Student: The site on this target, a putative methylmalonyl-CoA epimerase from the Terrabacteria group, features a phenylalanine on a helix, with charged loops nearby. How does a helical minibinder fit around it?

The target is: MFDAQRVVQIGVVVKNLDEAMQYYAENFGMGPFALMDSDVAAANYYGQRRPQHNRIALCRLGPVVFELIECLSGDCVHADYLKEHGEGVDHICFQVDNLEEEIKAFEARGFRYIEGDEREGFAYIDGDKVGGMKIEMVDYDMMAFYEKLLEEQNEGKE

The starting binder is: DDDPLPPDELERVFEIVAILKRELRRSKGKPDRKAVSNALVLAKVFIKIYRSPGMSPEEKRRLLEKLYRELEEVLDPIKRRRR

Backbone model:
């Protein structure tokens, strides 16, 4: 069951990931950033399977993960956000126990499943764009994911 | 002595993720839930790093071996029969 107290991430779409990381690190002490290249060949995008390729930087921001997204190619809701609004807060993300079940529950309430990949464990829903943000759901521990990703990247440097 | 994963390792890890998600739901309130959760997180990290152009083949192999070791502890049928 969806629980708004299980907030795990704030996502921000940016034009240049390296510049954004530097900005937040230098001005607010945010970091360390774990980096990933998210290349999904056939994610759901408004009911069609479409490729998407993004660069992503993650860091801890208190109790949640702060996510910076730079779109490189393909069809995704983050690219749509950038085109319509420029840079900004794209979404807030919540952890759920059963992603497919929650997608169906929100669809039954009139929300639309606009982007996701159940195997990758993420989904975006859109109902009434109040406040300009999307709602994302993931089915895994986002903070643990960030910490492990950072750990593995640091082990590779040693 | 563990066998290597088949040539389409990424697809195999996605199958493992599906298994781990079911085990995580089944393990609610049980002692092994943490181990299942840790394995799921590692599998997710492997998927993202496997696609990364900046990760060397040696680093990818090392992560896969770590993942496989974690999975044996979680998915061993004998260790899991009474869960």
């Amino acid at each position: 069951m969806f629980d708004a107290q299980r907030v795990v991430q704030i996502g921000v779409v940016v034009k240049n990931l390296d510049e954004a990381m530097q900005y937040y690190a230098e001005n607010f002490g945010m970091g360390p950033f774990a980096l990933m290249d998210s290349d999904v060949a056939a994610a759901n995008y408004y009911g069609q399977r479409r490729p998407q390729h993004n660069r992503i930087a993650l860091c801890r921001l208190g109790p949640v993960v702060f996510e910076l997204i730079e779109c490189l190619s393909g069809d995704c809701v983050h690219a749509d956000y950038l085109k319509e609004h420029g840079e900004g807060v794209d979404h807030i993300c919540f952890q759920v126990d059963n992603l497919e079940e929650e997608i169906k529950a929100f669809e039954a309430r009139g929300f639309r499943y606009i982007e996701g990949d159940e195997r990758e464990g993420f989904a975006y829903i859109d109902g009434d764009k109040v406040g300009g943000m999307k709602i994302e759901m993931v089915d895994y521990d986002m903070m643990a994911f960030y910490e492990k990703l950072l750990e593995e990247q640091n082990e590779g440097k040693e | 002595d563990d066998d290597p994963l088949p040539p389409d390792e990424l697809e195999r890890v996605f199958e493992i993720v599906a298994i781990l998600k079911r085990e995580l739901r089944r393990s609610k309130g049980k002692p092994d839930r943490k181990a299942v959760s840790n394995a799921l997180v590692l599998a997710k990290v492997f998927i993202k790093i496997y696609r990364s152009p900046g990760m060397s083949p040696e680093e990818k192999r090392r992560l896969l071996e770590k993942l496989y070791r974690e999975l044996e502890e979680v998915l061993d049928p004998i260790k899991r029969r009474r869960r």

Tutor: Every structure and outcome here is a computer prediction, with no binding measured. The binder's second helix lies against that phenylalanine, the target's F145, while its first helix meets the target's R119 and E120.

Student: Do the binder substitutions L40Q and S52N leave affinity intact?

Tutor: Yes, predicted affinity is intact. On the second helix, L40 only grazes the target's D139, whereas glutamine hydrogen-bonds to that residue's backbone and rests against Y140. Loop position 52 just brushes the target's D37 either way. The added contacts bring no clear gain, so the starting design remains the running best.

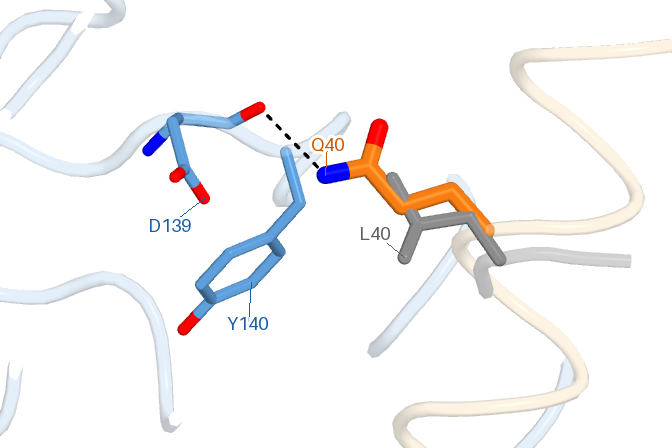
L40Q beside the target's D139 and Y140, with the old side chain gray, the new one orange and target residues blue. Each close-up shows one of several predicted models, with close polar atoms joined by dashes; only those that persist from model to model count as bonds in the text.

Student: Consider K44A. Does it raise, lower or preserve binding?

Tutor: It preserves predicted binding. This second-helix lysine hydrogen-bonds to the backbone of the target's E120 and lies against Y140 and F145. Alanine loses the bond but still touches both rings, and the binder's I47 and R51 settle against E120, which may compensate. K44 stays.

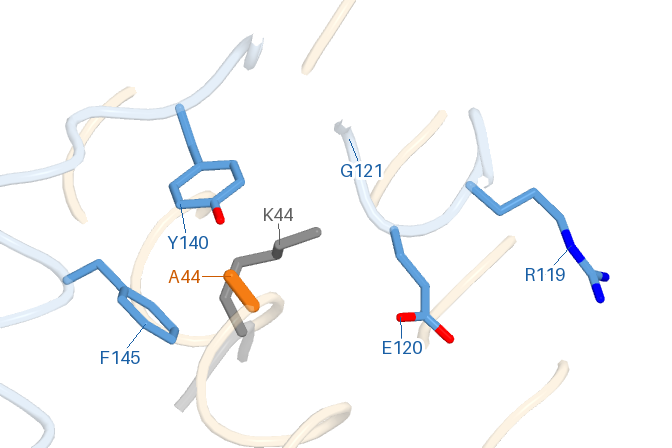
K44A with the target's E120, Y140 and F145.

Student: Would V41E with R62T make the binder better?

Tutor: Probably not; it looks far worse. V41, on the second helix, nestles against the target's A144 and K148. Glutamate instead meets Y140 and D141, hydrogen-bonding to the latter's backbone, and the binder's L42 loses its packing against K148. On the third helix, threonine gives up R62's faint contact with the target's E155 and G156. A charge may fit poorly in valine's nonpolar seat, but this mutant cannot separate the two substitutions. Both are dropped.

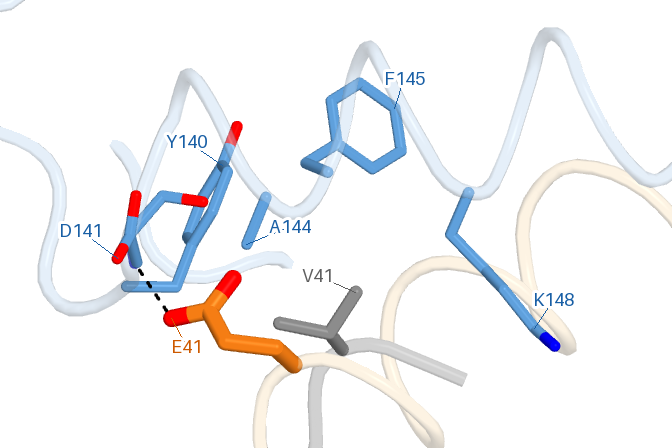
V41E among the target's Y140, D141, A144, F145 and K148.

Student: Verdict on V41K with R51K?

Tutor: Strongly detrimental, by prediction. Beforehand, V41 sits against the target's A144 and K148, and R51, further along the second helix, forms a salt bridge with E120. The mutant has no reliable placement on the target, so its contacts cannot be read. Charge at 41 is again a suspect, though lysine may also be a poor stand-in for arginine at 51. Neither is kept.

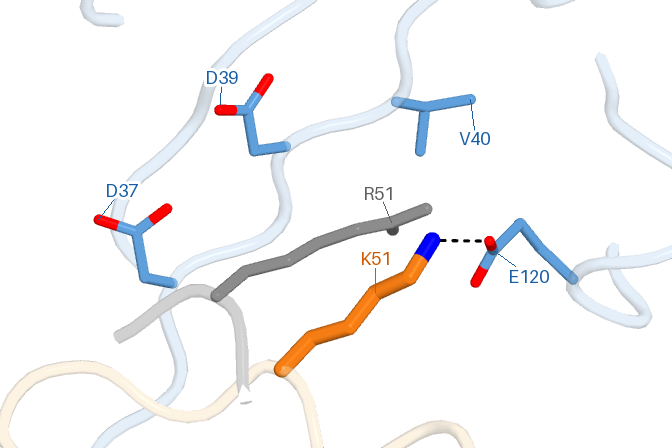
R51K with the target's D37, D39 and E120.

Student: Does S52Y reduce how well the binder holds on?

Tutor: No, the predicted hold becomes firmer. Serine hardly reaches the target's D37, while tyrosine lies against it and hydrogen-bonds to the backbone of L35. Elsewhere, the binder's K28 gains a salt bridge with the target's D97, though its P53 and L63 lose packing. The long aromatic side chain plausibly spans a gap to the target's strand that serine and asparagine cannot. This mutant becomes the running best.

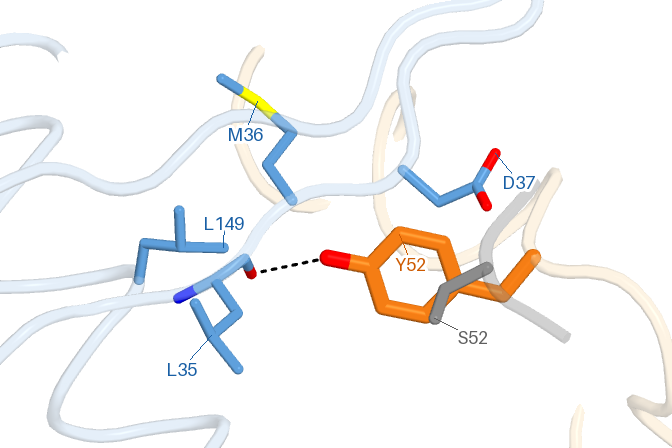
S52Y with the target's L35, M36 and D37.

Student: How do F14Y and K48A together affect recognition of the target?

Tutor: Predicted recognition improves. On the first helix, tyrosine retains phenylalanine's packing against the target's R119 and E120, and its hydroxyl adds a hydrogen bond to E120. On the second helix, K48 touches the target's M36 and F145, hydrogen-bonds to S38 and pairs with E120; alanine keeps only the F145 contact. The binder's Y52 shifts too, trading its hydrogen bond and D37 contact for packing against L35. The hydroxyl, the freed space or both could be responsible. The pair joins S52Y in the running best.

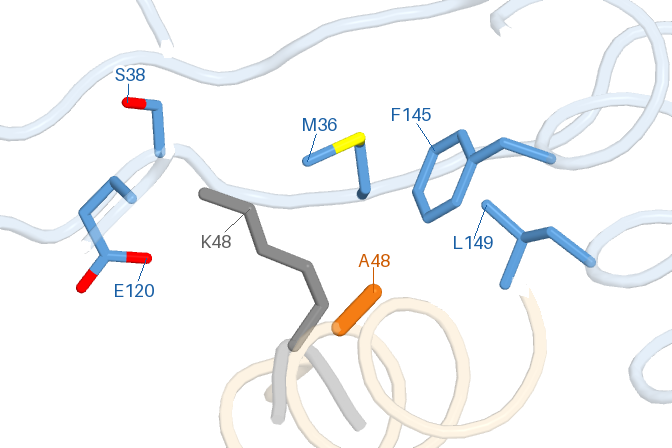
K48A with the target's M36, S38, E120 and F145.

Student: Does D1S leave affinity intact?

Tutor: Yes, affinity is expected to hold. Neither residue at the binder's N-terminal tip makes lasting contact with the target, so the running best stands.

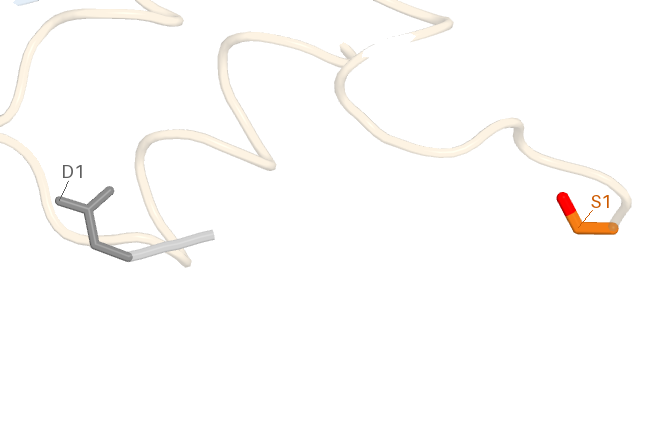
D1S, with the old binder overlaid on the new pose and no target residue close enough to draw.

Student: Consider R12S with I78V. Is binding raised, lowered or preserved?

Tutor: Preserved, as modelled. These positions, on the first and third helices, do not engage the target before or after, and neither substitution is adopted.

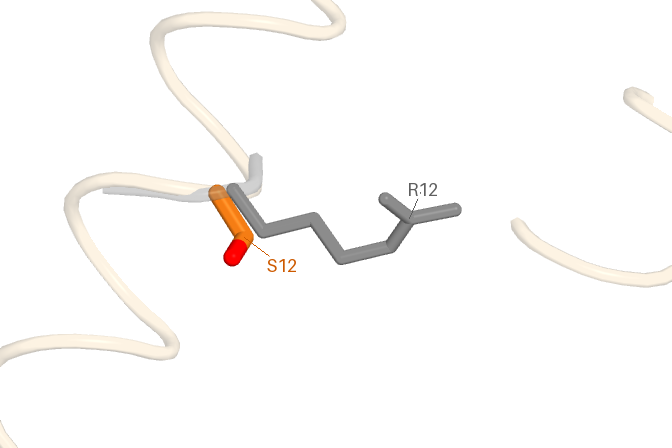
R12S, with no target residue near enough to show.

Student: Would D2V make the binder better?

Tutor: Probably not; it looks unchanged. A charged residue in the N-terminal loop becomes nonpolar, but neither settles on the target. D2 stays.

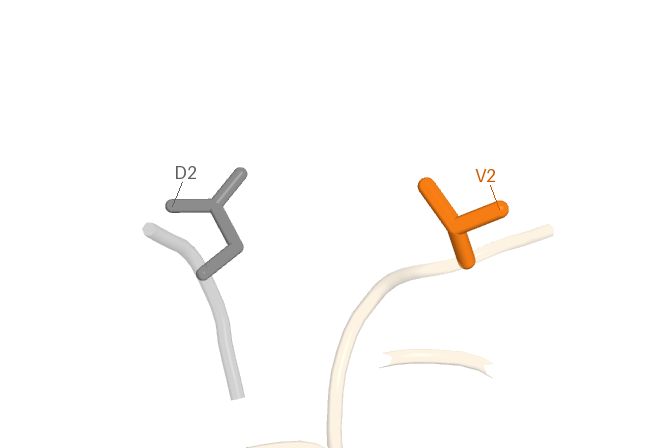
D2V, with the old binder laid over the new pose and no target residue within drawing range.

Student: Verdict on K28R?

Tutor: Predicted to be neutral. This loop lysine forms a salt bridge with the target's D97. Arginine keeps the charge yet only skims D97, which suggests the bridge contributes little. K28 stays.

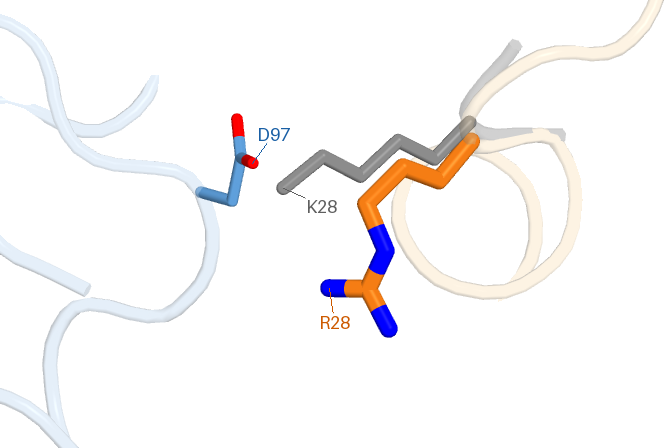
K28R beside the target's D97.

Student: Does R62E loosen the hold?

Tutor: No, the computed hold is unaffected. Arginine scarcely touches the target's E155, and glutamate makes no lasting contact. Tolerance of a charge reversal here points toward V41E as the cause of the earlier loss with R62T, without proving it. The running best is unchanged.

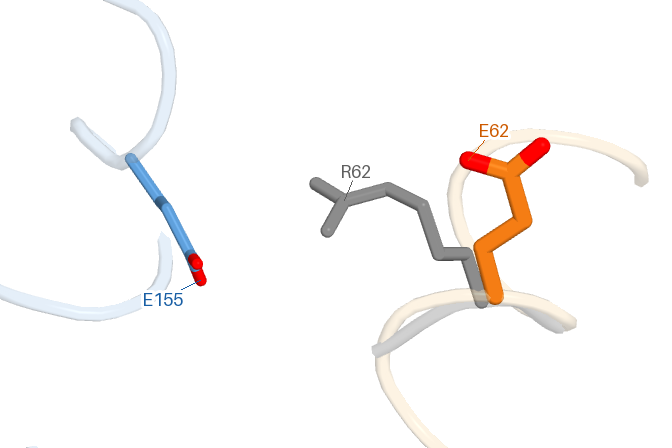
R62E near the target's E155.

Student: What does P53K do to recognition?

Tutor: Predicted recognition looks essentially the same. The loop proline rests on the target's D37. Lysine keeps that contact, hydrogen-bonds to D37 through its own backbone, touches the target's H53 and forms a salt bridge with D39. The contacts do not explain why nothing is gained, and P53 stays.

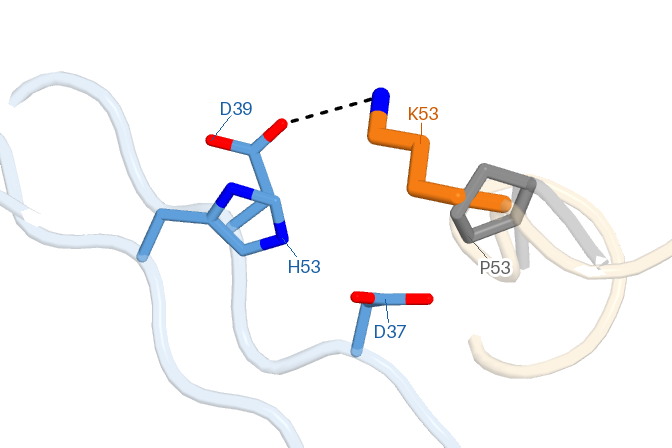
P53K with the target's D37, D39 and H53.

Student: Do E11N and L42M leave affinity intact?

Tutor: Yes, in the model. Asparagine forfeits the salt bridge between first-helix E11 and the target's R119. On the second helix, methionine merely grazes the target's K148, as leucine now does, and the binder's I49 gains contact with E152. The bridge seems dispensable, at least in this pairing. Neither substitution is carried forward.

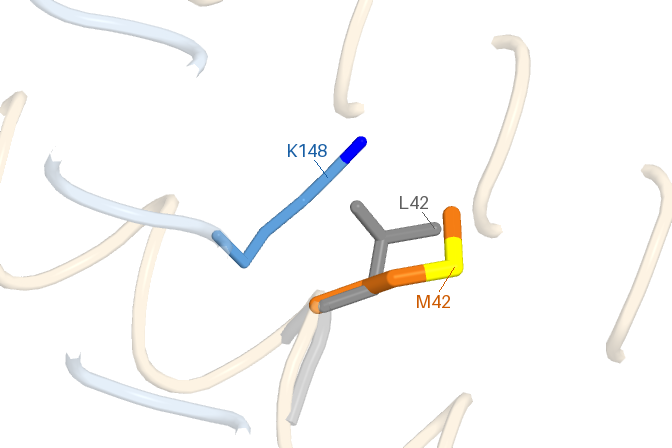
L42M beside the target's K148.

Student: Consider R25Q. Does binding rise, fall or hold?

Tutor: It is predicted to hold. This first-helix arginine lies against the target's D97 and N98. Glutamine still touches N98 and hydrogen-bonds to the backbone of D97, so a neutral polar side chain appears to serve equally well. R25 stays.

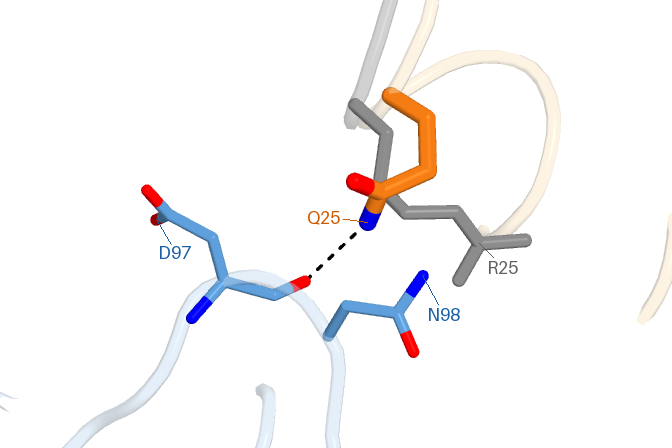
R25Q with the target's D97 and N98.

Student: Would K28L make the binder better?

Tutor: Probably not; it looks unchanged. Leucine cannot form lysine's salt bridge and only brushes the target's D97. As with arginine, losing the bridge has little apparent cost. The running best stands.

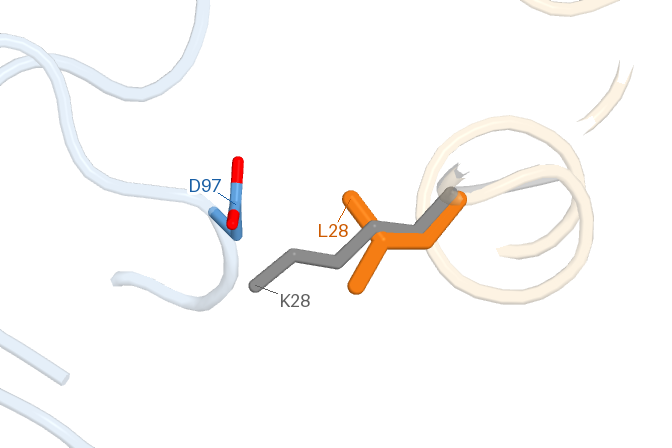
K28L next to the target's D97.

Student: Which design is best overall?

Tutor: The one carrying F14Y, K48A and S52Y. It is predicted to bind far better than the start, with a confidently modelled interface.

Its sequence is: DDDPLPPDELERVYEIVAILKRELRRSKGKPDRKAVSNALVLAKVFIAIYRYPGMSPEEKRRLLEKLYRELEEVLDPIKRRRR

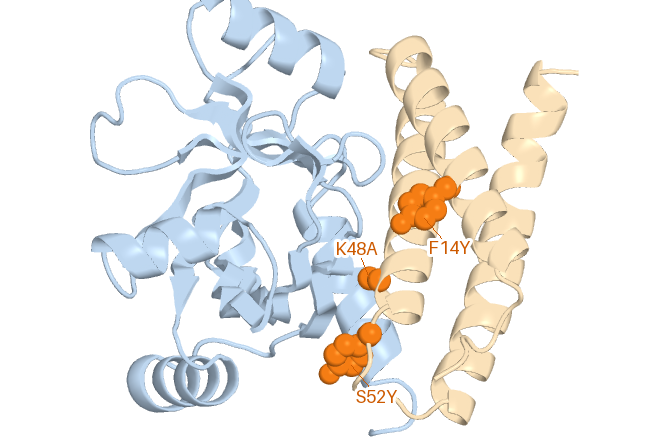
The whole final complex, with the target pale blue, the binder pale orange and side chains that differ from the start as orange spheres.

Student: So what does this target want from a binder?

Tutor: The predictions favor a largely nonpolar second helix, with V41, V45, A48 and I49 covering the target's A144, F145, K148 and L149. They favor tyrosine at 52, reaching the target's L35 and M36, and tyrosine at 14 paired with alanine at 48. The target's E120 is met by the binder's Y14 hydroxyl and R51 charge, while the binder's K21 pairs with the target's D139, although K21's importance is untested.

The predictions argue for avoiding charge at 41 and for caution in replacing R51, though neither effect is isolated. They offer little reward for adding polar contacts at 40 or 53, or for adjusting charges at 11, 25, 28, 62 or the N-terminus.